Nanobody designs against a Methanomassiliicoccales zinc-binding protein

Target, a zinc-binding protein from Methanomassiliicoccales (possibly a single domain of it): MSEEVDVVICSGYSPGARVLRAAVREASKKERIRMVTVAPALAEIPKAVEEMRALAGRCVVVVDGCEGFCGLQTLMRYGVNPVGKLMLNQYAMVSDKAVQLESEKIVKLVQEARSKCGKA

Starting nanobody, numbered sequentially along the chain: QVQLQESGGGLVQPGGSLRLSCAASGSTISNYVMGWYRQVPGKERELVATIFPSGPTYFADSARGRFTISRGNAKNTVYLQMNNLKPEDTAVYYCWSYPDSRISFGTWGQGTQVTVSS

The two are predicted to dock like this:
């Protein structure tokens, strides 16, 4: 059973946010991942709020790009506790190297999260 | 590596109050996200309250308005004040934290029993 891990990310257009989105997409080539962004729920779009609340009970990790914890705070606002979190390195620019580095961390995060969630 | 120890649980009548404490050792928690879960046997753990280092707090709908969470950084401790307790608040309450490390799967305490019963 499984298997899919929801990766909740903080949104934005900074180099770190662009690295993050690319890294999640690279990790999804190796692991079953569903990427979930927080901005629509922060804007209180009803469908997005429903989707955020529906994460409760699923296997969820969060990846934040700054110590504002925007992804984690959004999850807490809607009653969702992720099983794990990753804080990205700071990046001044997007590069293939940064994307690859963070992708490897996301794969590790997802693998360990699946183990903790399923305990299966 | 932080260790968390809960205390303050017990038996209380409906409408009563309890204050749970979560004493941390091994690390300073002033920059940690801290919170409380509860678990009724046979059910999944339910998030109750969270406090962020910068101050924001969040509560489950079942706790909002009745519970408050606070941080005593000088004592390296987090508190859950539970007022107007109801039988459905009966559960084991766990303190939890996310350290400020880059990858974290959180740390849990041992739990403290809260029983609300006539």
């Amino acid at each position: 059973m499984s298997e899919e891990v929801d990766v909740v990310i903080c949104s934005g257009y900074s180099p770190g946010a662009r690295v993050l989105r690319a890294a999640v997409r690279e990790a999804s080539k190796k692991e079953r991942i569903r990427m979930v962004t927080v901005a629509p729920a922060l804007a209180e779009i009803p469908k997005a709020v429903e989707e955020m609340r529906a994460l409760a009970g699923r296997c969820v990790v969060v990846v934040d790009g700054c110590e504002g914890f925007c992804g984690l705070q959004t999850l807490m606002r809607y009653g969702v506790n992720p099983v794990g979190k990753l804080m990205l390195n700071q990046y001044a620019m997007v590069s293939d190297k940064a994307v690859q580095l963070e992708s490897e961390k996301i794969v590790k995060l997802v693998q360990e999260a699946r183990s903790k969630c399923g305990k299966a | 590596q932080v260790q968390l120890q809960e205390s303050g649980g017990g038996l209380v009548q409906p409408g009563g109050s309890l204050r749970l404490s979560c004493a941390a050792s091994g690390s300073t928690i002033s920059n940690y996200v801290m919170g409380w879960y509860r678990q009724v046997p046979g059910k999944e753990r339910e998030l109750v309250a969270t406090i962020f280092p910068s101050g924001p707090t969040y509560f489950a709908d079942s706790a909002r308005g009745r519970f408050t969470i606070s941080r005593g950084n000088a004592k390296n401790t987090v508190y859950l004040q539970m007022n107007n307790l109801k039988p459905e608040d009966t559960a084991v309450y766990y303190c939890w934290s996310y350290p400020d490390s880059r990858i974290s799967f959180g740390t849990w305490g041992q739990g403290t029993q809260v029983t609300v019963s006539s």

Every structure and binding outcome described here was predicted by computation, and none was measured.

1. Against the target, the p.Tyr58Thr mutant was predicted to perform on par with the starting design, which was kept. In CDR2, Tyr58 had hydrogen-bonded to target Gln73 and lain against Met76 and Arg77 on the same helix. The shorter threonine made no lasting contact, although new hydrogen bonds elsewhere may have offset the loss.

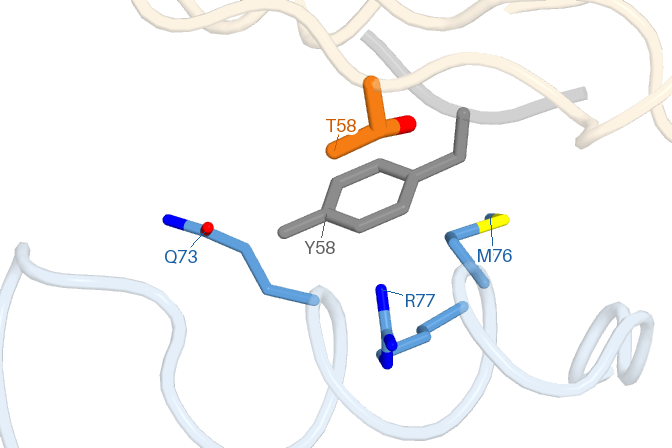
The p.Tyr58Thr site beside target Gln73, Met76 and Arg77, with the old side chain gray, the new one orange and target residues blue. The close-ups each come from a single predicted structure, whose polar contacts are dashed; the text counts only contacts that most of the models share.

2. Bottom line on p.Thr50Ser + p.Gly106Leu: greatly improved predicted binding, and both replacements were carried forward. In CDR2, Ser50 touched target Met76 as threonine had. In CDR3, where glycine had made no stable contact, Leu106 rested against target Asn81 and Val83 and formed a backbone hydrogen bond with Val83. Binder Leu47, Trp96 and Tyr98 also gained contacts with target Asn81. Better packing around this target loop was a plausible cause, but neither replacement was tested alone.

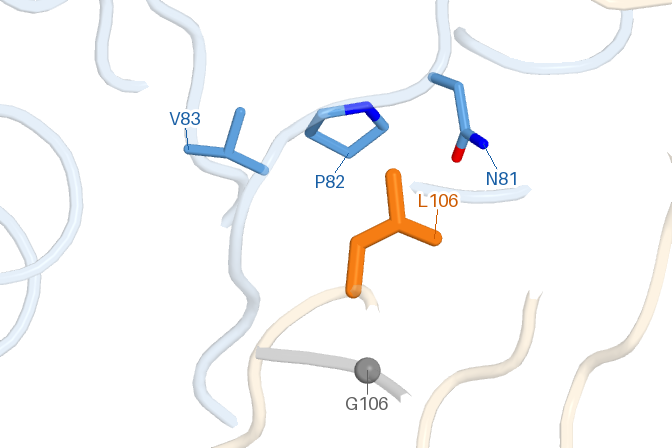
The p.Gly106Leu site with target Asn81, Pro82 and Val83.

3. For the binder in complex with the target, p.Tyr58Leu + p.Ile103Leu was predicted to be affinity-neutral and was not retained. Leu58 kept contact with target Gln73 and Met76 but gave up the hydrogen bond and the reach to Arg77. In CDR3, Leu103 still met target Leu86 and extended to Lys108 and Leu109. Either the gains and losses cancelled or neither mattered much.

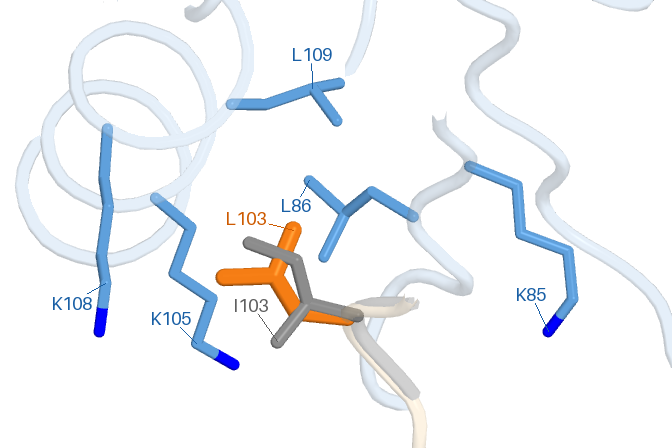
The p.Ile103Leu site with target Leu86, Lys108 and Leu109.

4. When p.Leu106Val was introduced into the best design so far, predicted binding was left essentially unchanged, and leucine stayed. Valine lost touch with target Asn81 but preserved both the packing and the backbone hydrogen bond at Val83. A smaller hydrophobic side chain apparently sufficed opposite that nonpolar residue.

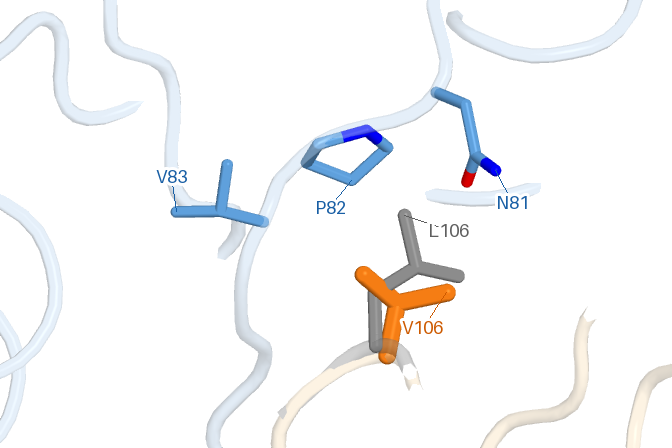
The p.Leu106Val site with target Asn81, Pro82 and Val83.

5. Against the target, the p.Ser104Leu mutant was predicted to perform far worse than the best design so far. In CDR3, Ser104 had hydrogen-bonded to Lys85 on a target strand through both its backbone and its side chain. Leucine kept only the backbone bond, suggesting that the hydroxyl, the small size of serine, or both were important.

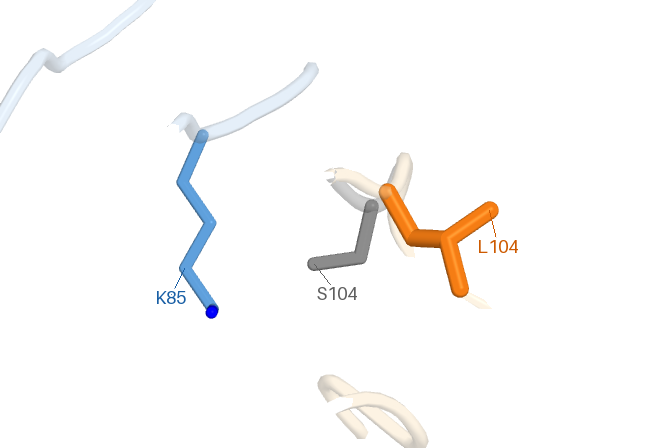
The p.Ser104Leu site with target Lys85.

6. Bottom line on p.Tyr98Trp: predicted binding was about the same, so the replacement was not adopted. In CDR3, Tyr98 had contacted target Leu72, Pro82, Gly84 and Lys85, with hydrogen bonds to Asn81 and the Pro82 backbone. Tryptophan covered the same surface and added Val83, while the Pro82 bond and binder Leu106's packing against target Val83 disappeared. The larger ring seemed to fit without offering an advantage.

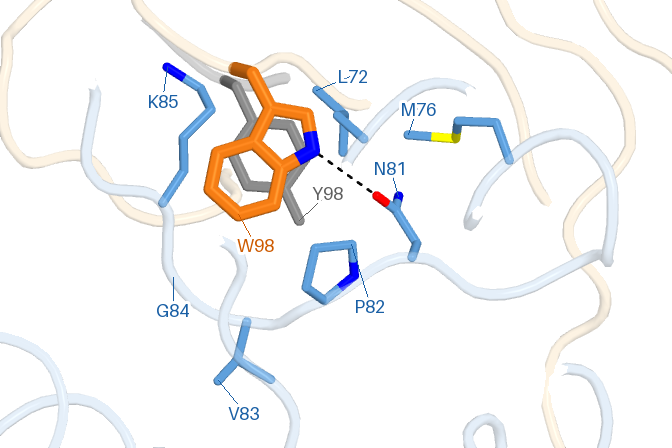
The p.Tyr98Trp site with target Leu72 and the stretch from Asn81 to Lys85.

7. In the modelled complex, p.Ser104Trp was a strongly affinity-reducing change. Tryptophan kept the backbone bond to target Lys85 and lay against that residue, but the side-chain hydrogen bond was lost. As with leucine, hydrophobic bulk appeared to be a poor substitute for a small polar group beside the paired backbones.

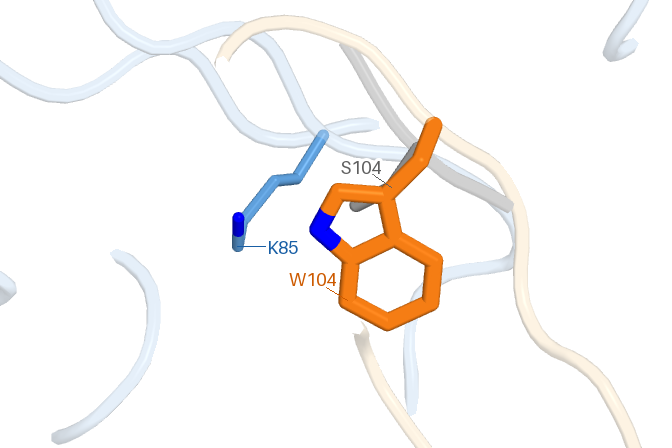
The p.Ser104Trp site with target Lys85.

8. When p.Tyr58Arg was introduced, predicted binding hardly moved, and the best design so far stood. Arginine gave up the tyrosine's contacts with target Gln73, Met76 and Arg77 and placed a positive charge near that of Arg77. Tolerance of even this pairing suggested that binder position 58 contributed little.

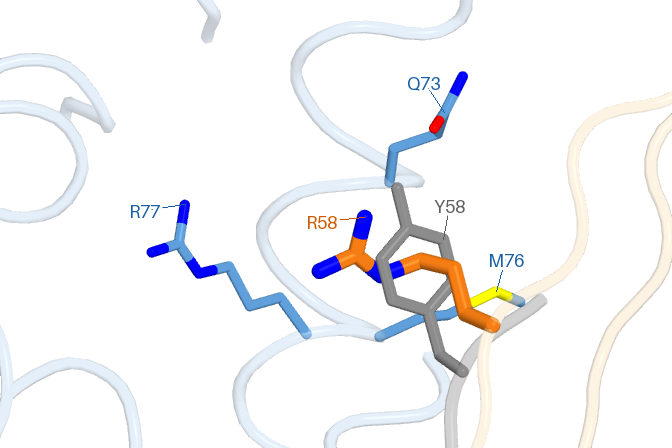
The p.Tyr58Arg site with target Gln73, Met76 and Arg77.

9. Against the target, the p.Arg102Leu mutant was predicted to perform worse than the best design so far. At this CDR3 position, leucine preserved the backbone pairing and packing with target Met87. It could not replace arginine's side-chain hydrogen bond to the backbone of target Leu88, which probably accounted for the decline.

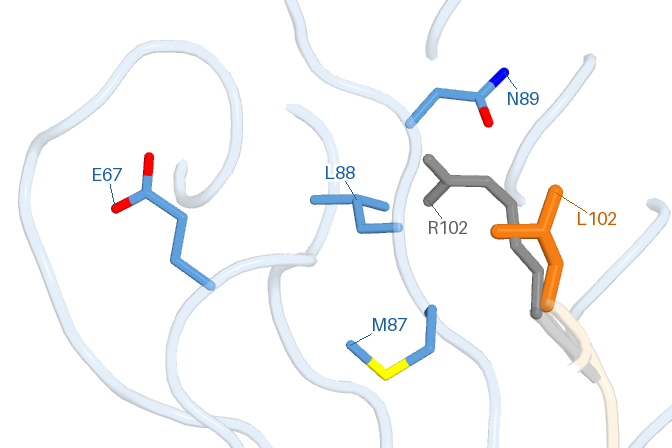
The p.Arg102Leu site with target Met87, Leu88 and Asn89.

10. Bottom line on p.Pro99His + p.Phe105Arg: much poorer predicted binding. In CDR3, the Pro99 backbone had accepted a hydrogen bond from target Lys85, while Phe105 had sat between target Gly84 and the helix bearing Leu109, Glu112, Ala113 and Lys116. The mutant could not be placed reliably on the target, so its contacts were unknown. Losing proline's rigidity or putting a charge into the aromatic ring's site could each have been responsible.

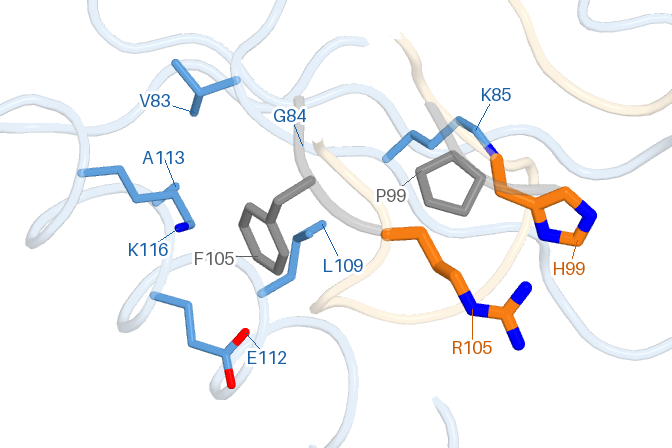
The p.Pro99His + p.Phe105Arg mutant laid onto the earlier design's pose, with target Gly84, Lys85, Leu109, Glu112, Ala113 and Lys116.

11. For the binder in complex with the target, p.Phe52Ala was predicted to reduce affinity sharply. The CDR2 phenylalanine had covered a largely hydrophobic patch formed by target Phe69, Leu72, Gln73 and Met76. Alanine held none of it, and nearby binder Pro56 and Tyr58 lost contacts too. The ring appeared to anchor CDR2 on the helix.

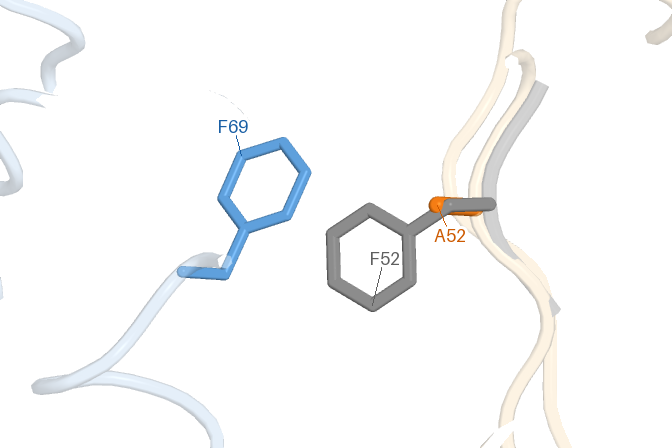
The p.Phe52Ala site with target Phe69, the old binder laid onto the new pose.

12. When p.Phe52Leu + p.Ile103Phe was introduced, predicted binding was greatly weakened. Leu52 reached only target Gln73, abandoning the hydrophobic part of the patch. Phe103 added target Lys108 and Leu109 to its Leu86 contact, but neighboring binder Ser104 lost its side-chain bond to target Lys85. Given the alanine result, position 52 was a likely contributor, though the two effects were not separated.

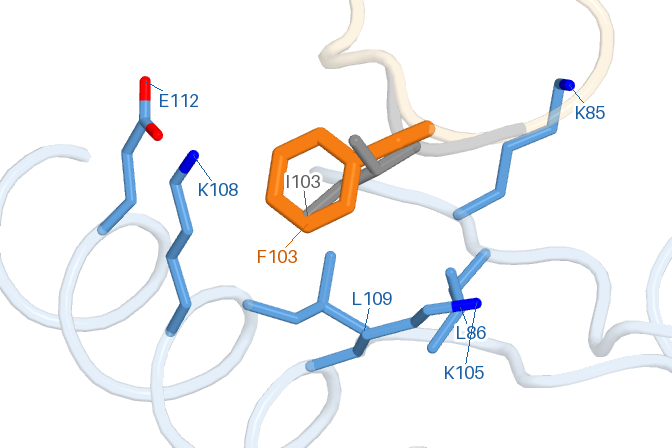
The p.Ile103Phe site with target Lys85, Leu86, Lys108 and Leu109.

13. Against the target, the p.Trp96Asn mutant was predicted to perform far worse than the best design so far. At the base of CDR3, Trp96 had spanned target Met76 and Asn81, whereas the small, polar asparagine engaged neither. Binder framework residue Leu47 also came away from target Gly79 and Asn81, suggesting that the indole supported packing across this area.

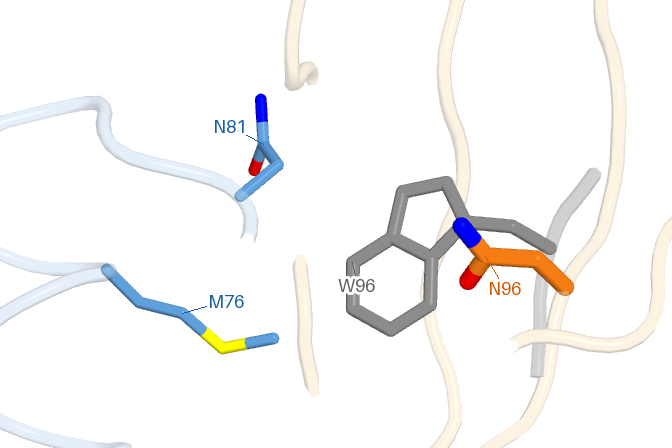
The p.Trp96Asn site with target Met76 and Asn81.

14. Bottom line on p.Tyr58Thr, this time alongside Ser50 and Leu106: predicted binding was essentially unaffected, and tyrosine stayed. Threonine only grazed target Met76 and lost Gln73 and Arg77, while binder Val33 and Tyr98 picked up contact with target Met76. The tyrosine's hydrogen bond again seemed dispensable.

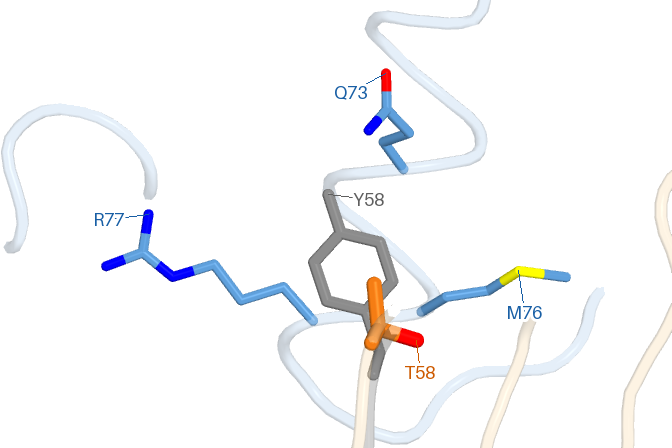
The p.Tyr58Thr site with target Gln73, Met76 and Arg77.

15. In the modelled complex, p.Phe52Trp was an affinity-reducing change. Tryptophan touched target Phe69, Leu72, Gln73 and Met76 just as phenylalanine had. However, binder Val33 lost target Leu72, binder Pro56 lost target Gln73, and binder Tyr98 lost its bond to target Asn81. The bigger ring may have disturbed its surroundings, implying that phenylalanine was about the size this patch could use.

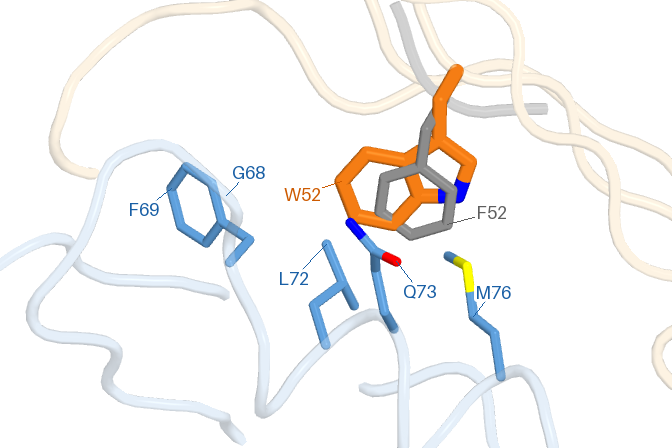
The p.Phe52Trp site with target Phe69, Leu72, Gln73 and Met76.

16. When p.Tyr98Leu was introduced, predicted binding improved, and this mutant became the best design so far. Leucine kept only the contact with target Leu72, shedding the tyrosine's hydrogen bonds and its packing along Pro82, Gly84 and Lys85. Binder Leu47 gained target Val80, but it had also done so in the neutral p.Tyr98Trp mutant. The contacts therefore did not explain the improvement.

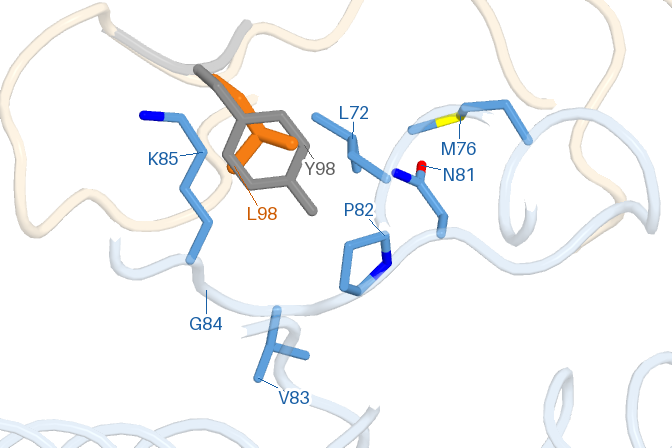
The p.Tyr98Leu site with target Leu72 and the stretch from Asn81 to Lys85.

17. Against the target, the p.Ser50Thr + p.Leu106Ala mutant was predicted to perform worse than the best design so far, now carrying Leu98. Thr50 still touched target Met76. Ala106 kept the backbone bond to target Val83 but no longer packed against it or Asn81. Target Asn81 exchanged binder Leu47 and Trp96 for Tyr37 and Trp108. Alanine may have been too small where valine had sufficed, although the restored threonine could also have contributed.

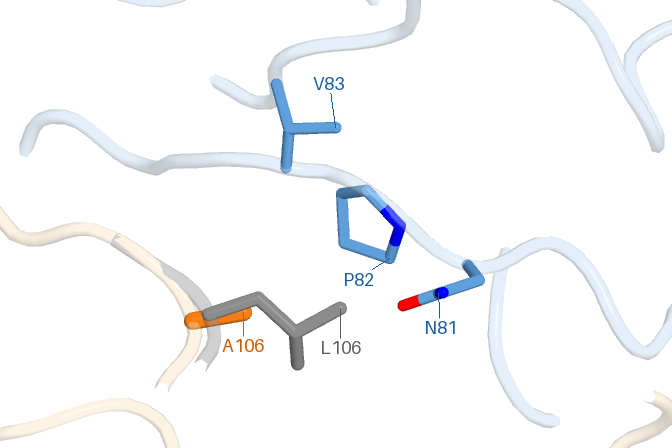
The p.Leu106Ala site with target Asn81, Pro82 and Val83.

18. Bottom line on p.Leu98Val + p.Phe105Arg: far poorer predicted binding. The binder shifted on the target, and Val98 met target Lys85 instead of Leu72. Arg105 left the phenylalanine's site by target Leu109 and Ala113 for Asn81 and Val83, while binder Leu47 lost the target loop from Gly79 to Asn81. Both mutants carrying Arg105 had lost the original pose, which pointed to a need for a hydrophobic group here, though each included another replacement.

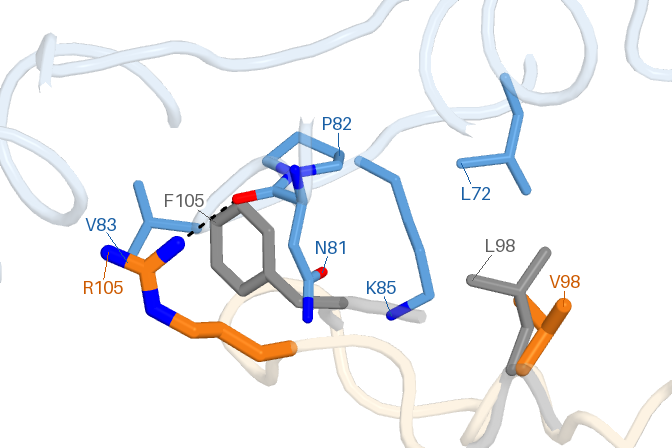
The p.Leu98Val + p.Phe105Arg sites with target Leu72, Asn81, Val83 and Lys85, the old binder laid onto the new pose.

19. For the binder in complex with the target, p.Tyr58Trp + p.Arg102Met was predicted to be strongly affinity-reducing. Trp58 touched only target Arg77, losing Gln73 and Met76. Met102 lay against target Leu86 and lacked arginine's hydrogen bonds to Met87 and Leu88, including the backbone pairing. Earlier results made position 102 the likelier cause, but tryptophan at 58 was never tested alone.

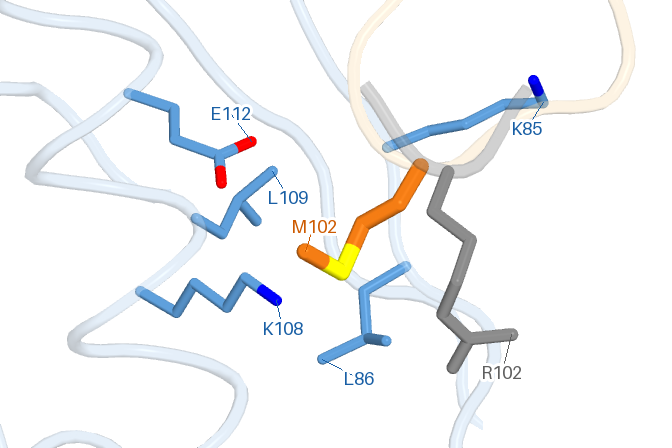
The p.Arg102Met site with target Lys85, Leu86 and Leu109, the old binder laid onto the new pose.

The best design overall was mutant 16, carrying p.Thr50Ser + p.Tyr98Leu + p.Gly106Leu. It was predicted to bind far better than the starting nanobody, with a confidently modelled interface.

Final sequence: QVQLQESGGGLVQPGGSLRLSCAASGSTISNYVMGWYRQVPGKERELVASIFPSGPTYFADSARGRFTISRGNAKNTVYLQMNNLKPEDTAVYYCWSLPDSRISFLTWGQGTQVTVSS

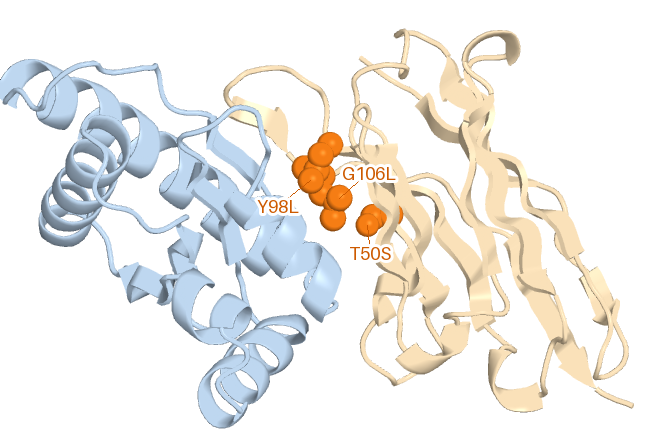
The whole final complex, with the target pale blue, the binder pale orange and the side chains that differ from the start as orange spheres.

The predictions favored a binder that covered the target's hydrophobic surface around Phe69, Leu72 and Met76 while pairing CDR3 with the target backbone from Val83 to Met87. On the hydrophobic surface, they preferred phenylalanine at binder position 52, tryptophan over asparagine at 96, and leucine over tyrosine at 98. Along the paired backbone, they favored the small hydroxyl side chain of binder Ser104 at target Lys85 and the long hydrogen-bond donor of binder Arg102 at target Leu88. Leucine or valine at binder position 106 suited target Val83. Less direct evidence, from paired replacements, supported keeping Ser50, Pro99 and Phe105 in the binder, the last against target Leu109 and Ala113.

Binder position 58 accepted varied side chains despite its visible contacts, and 103 appeared to accept leucine. The predictions argued against shrinking or enlarging Phe52, shrinking Trp96, putting hydrophobic bulk at 104, replacing Arg102 with a nonpolar residue and, probably, placing arginine at 105.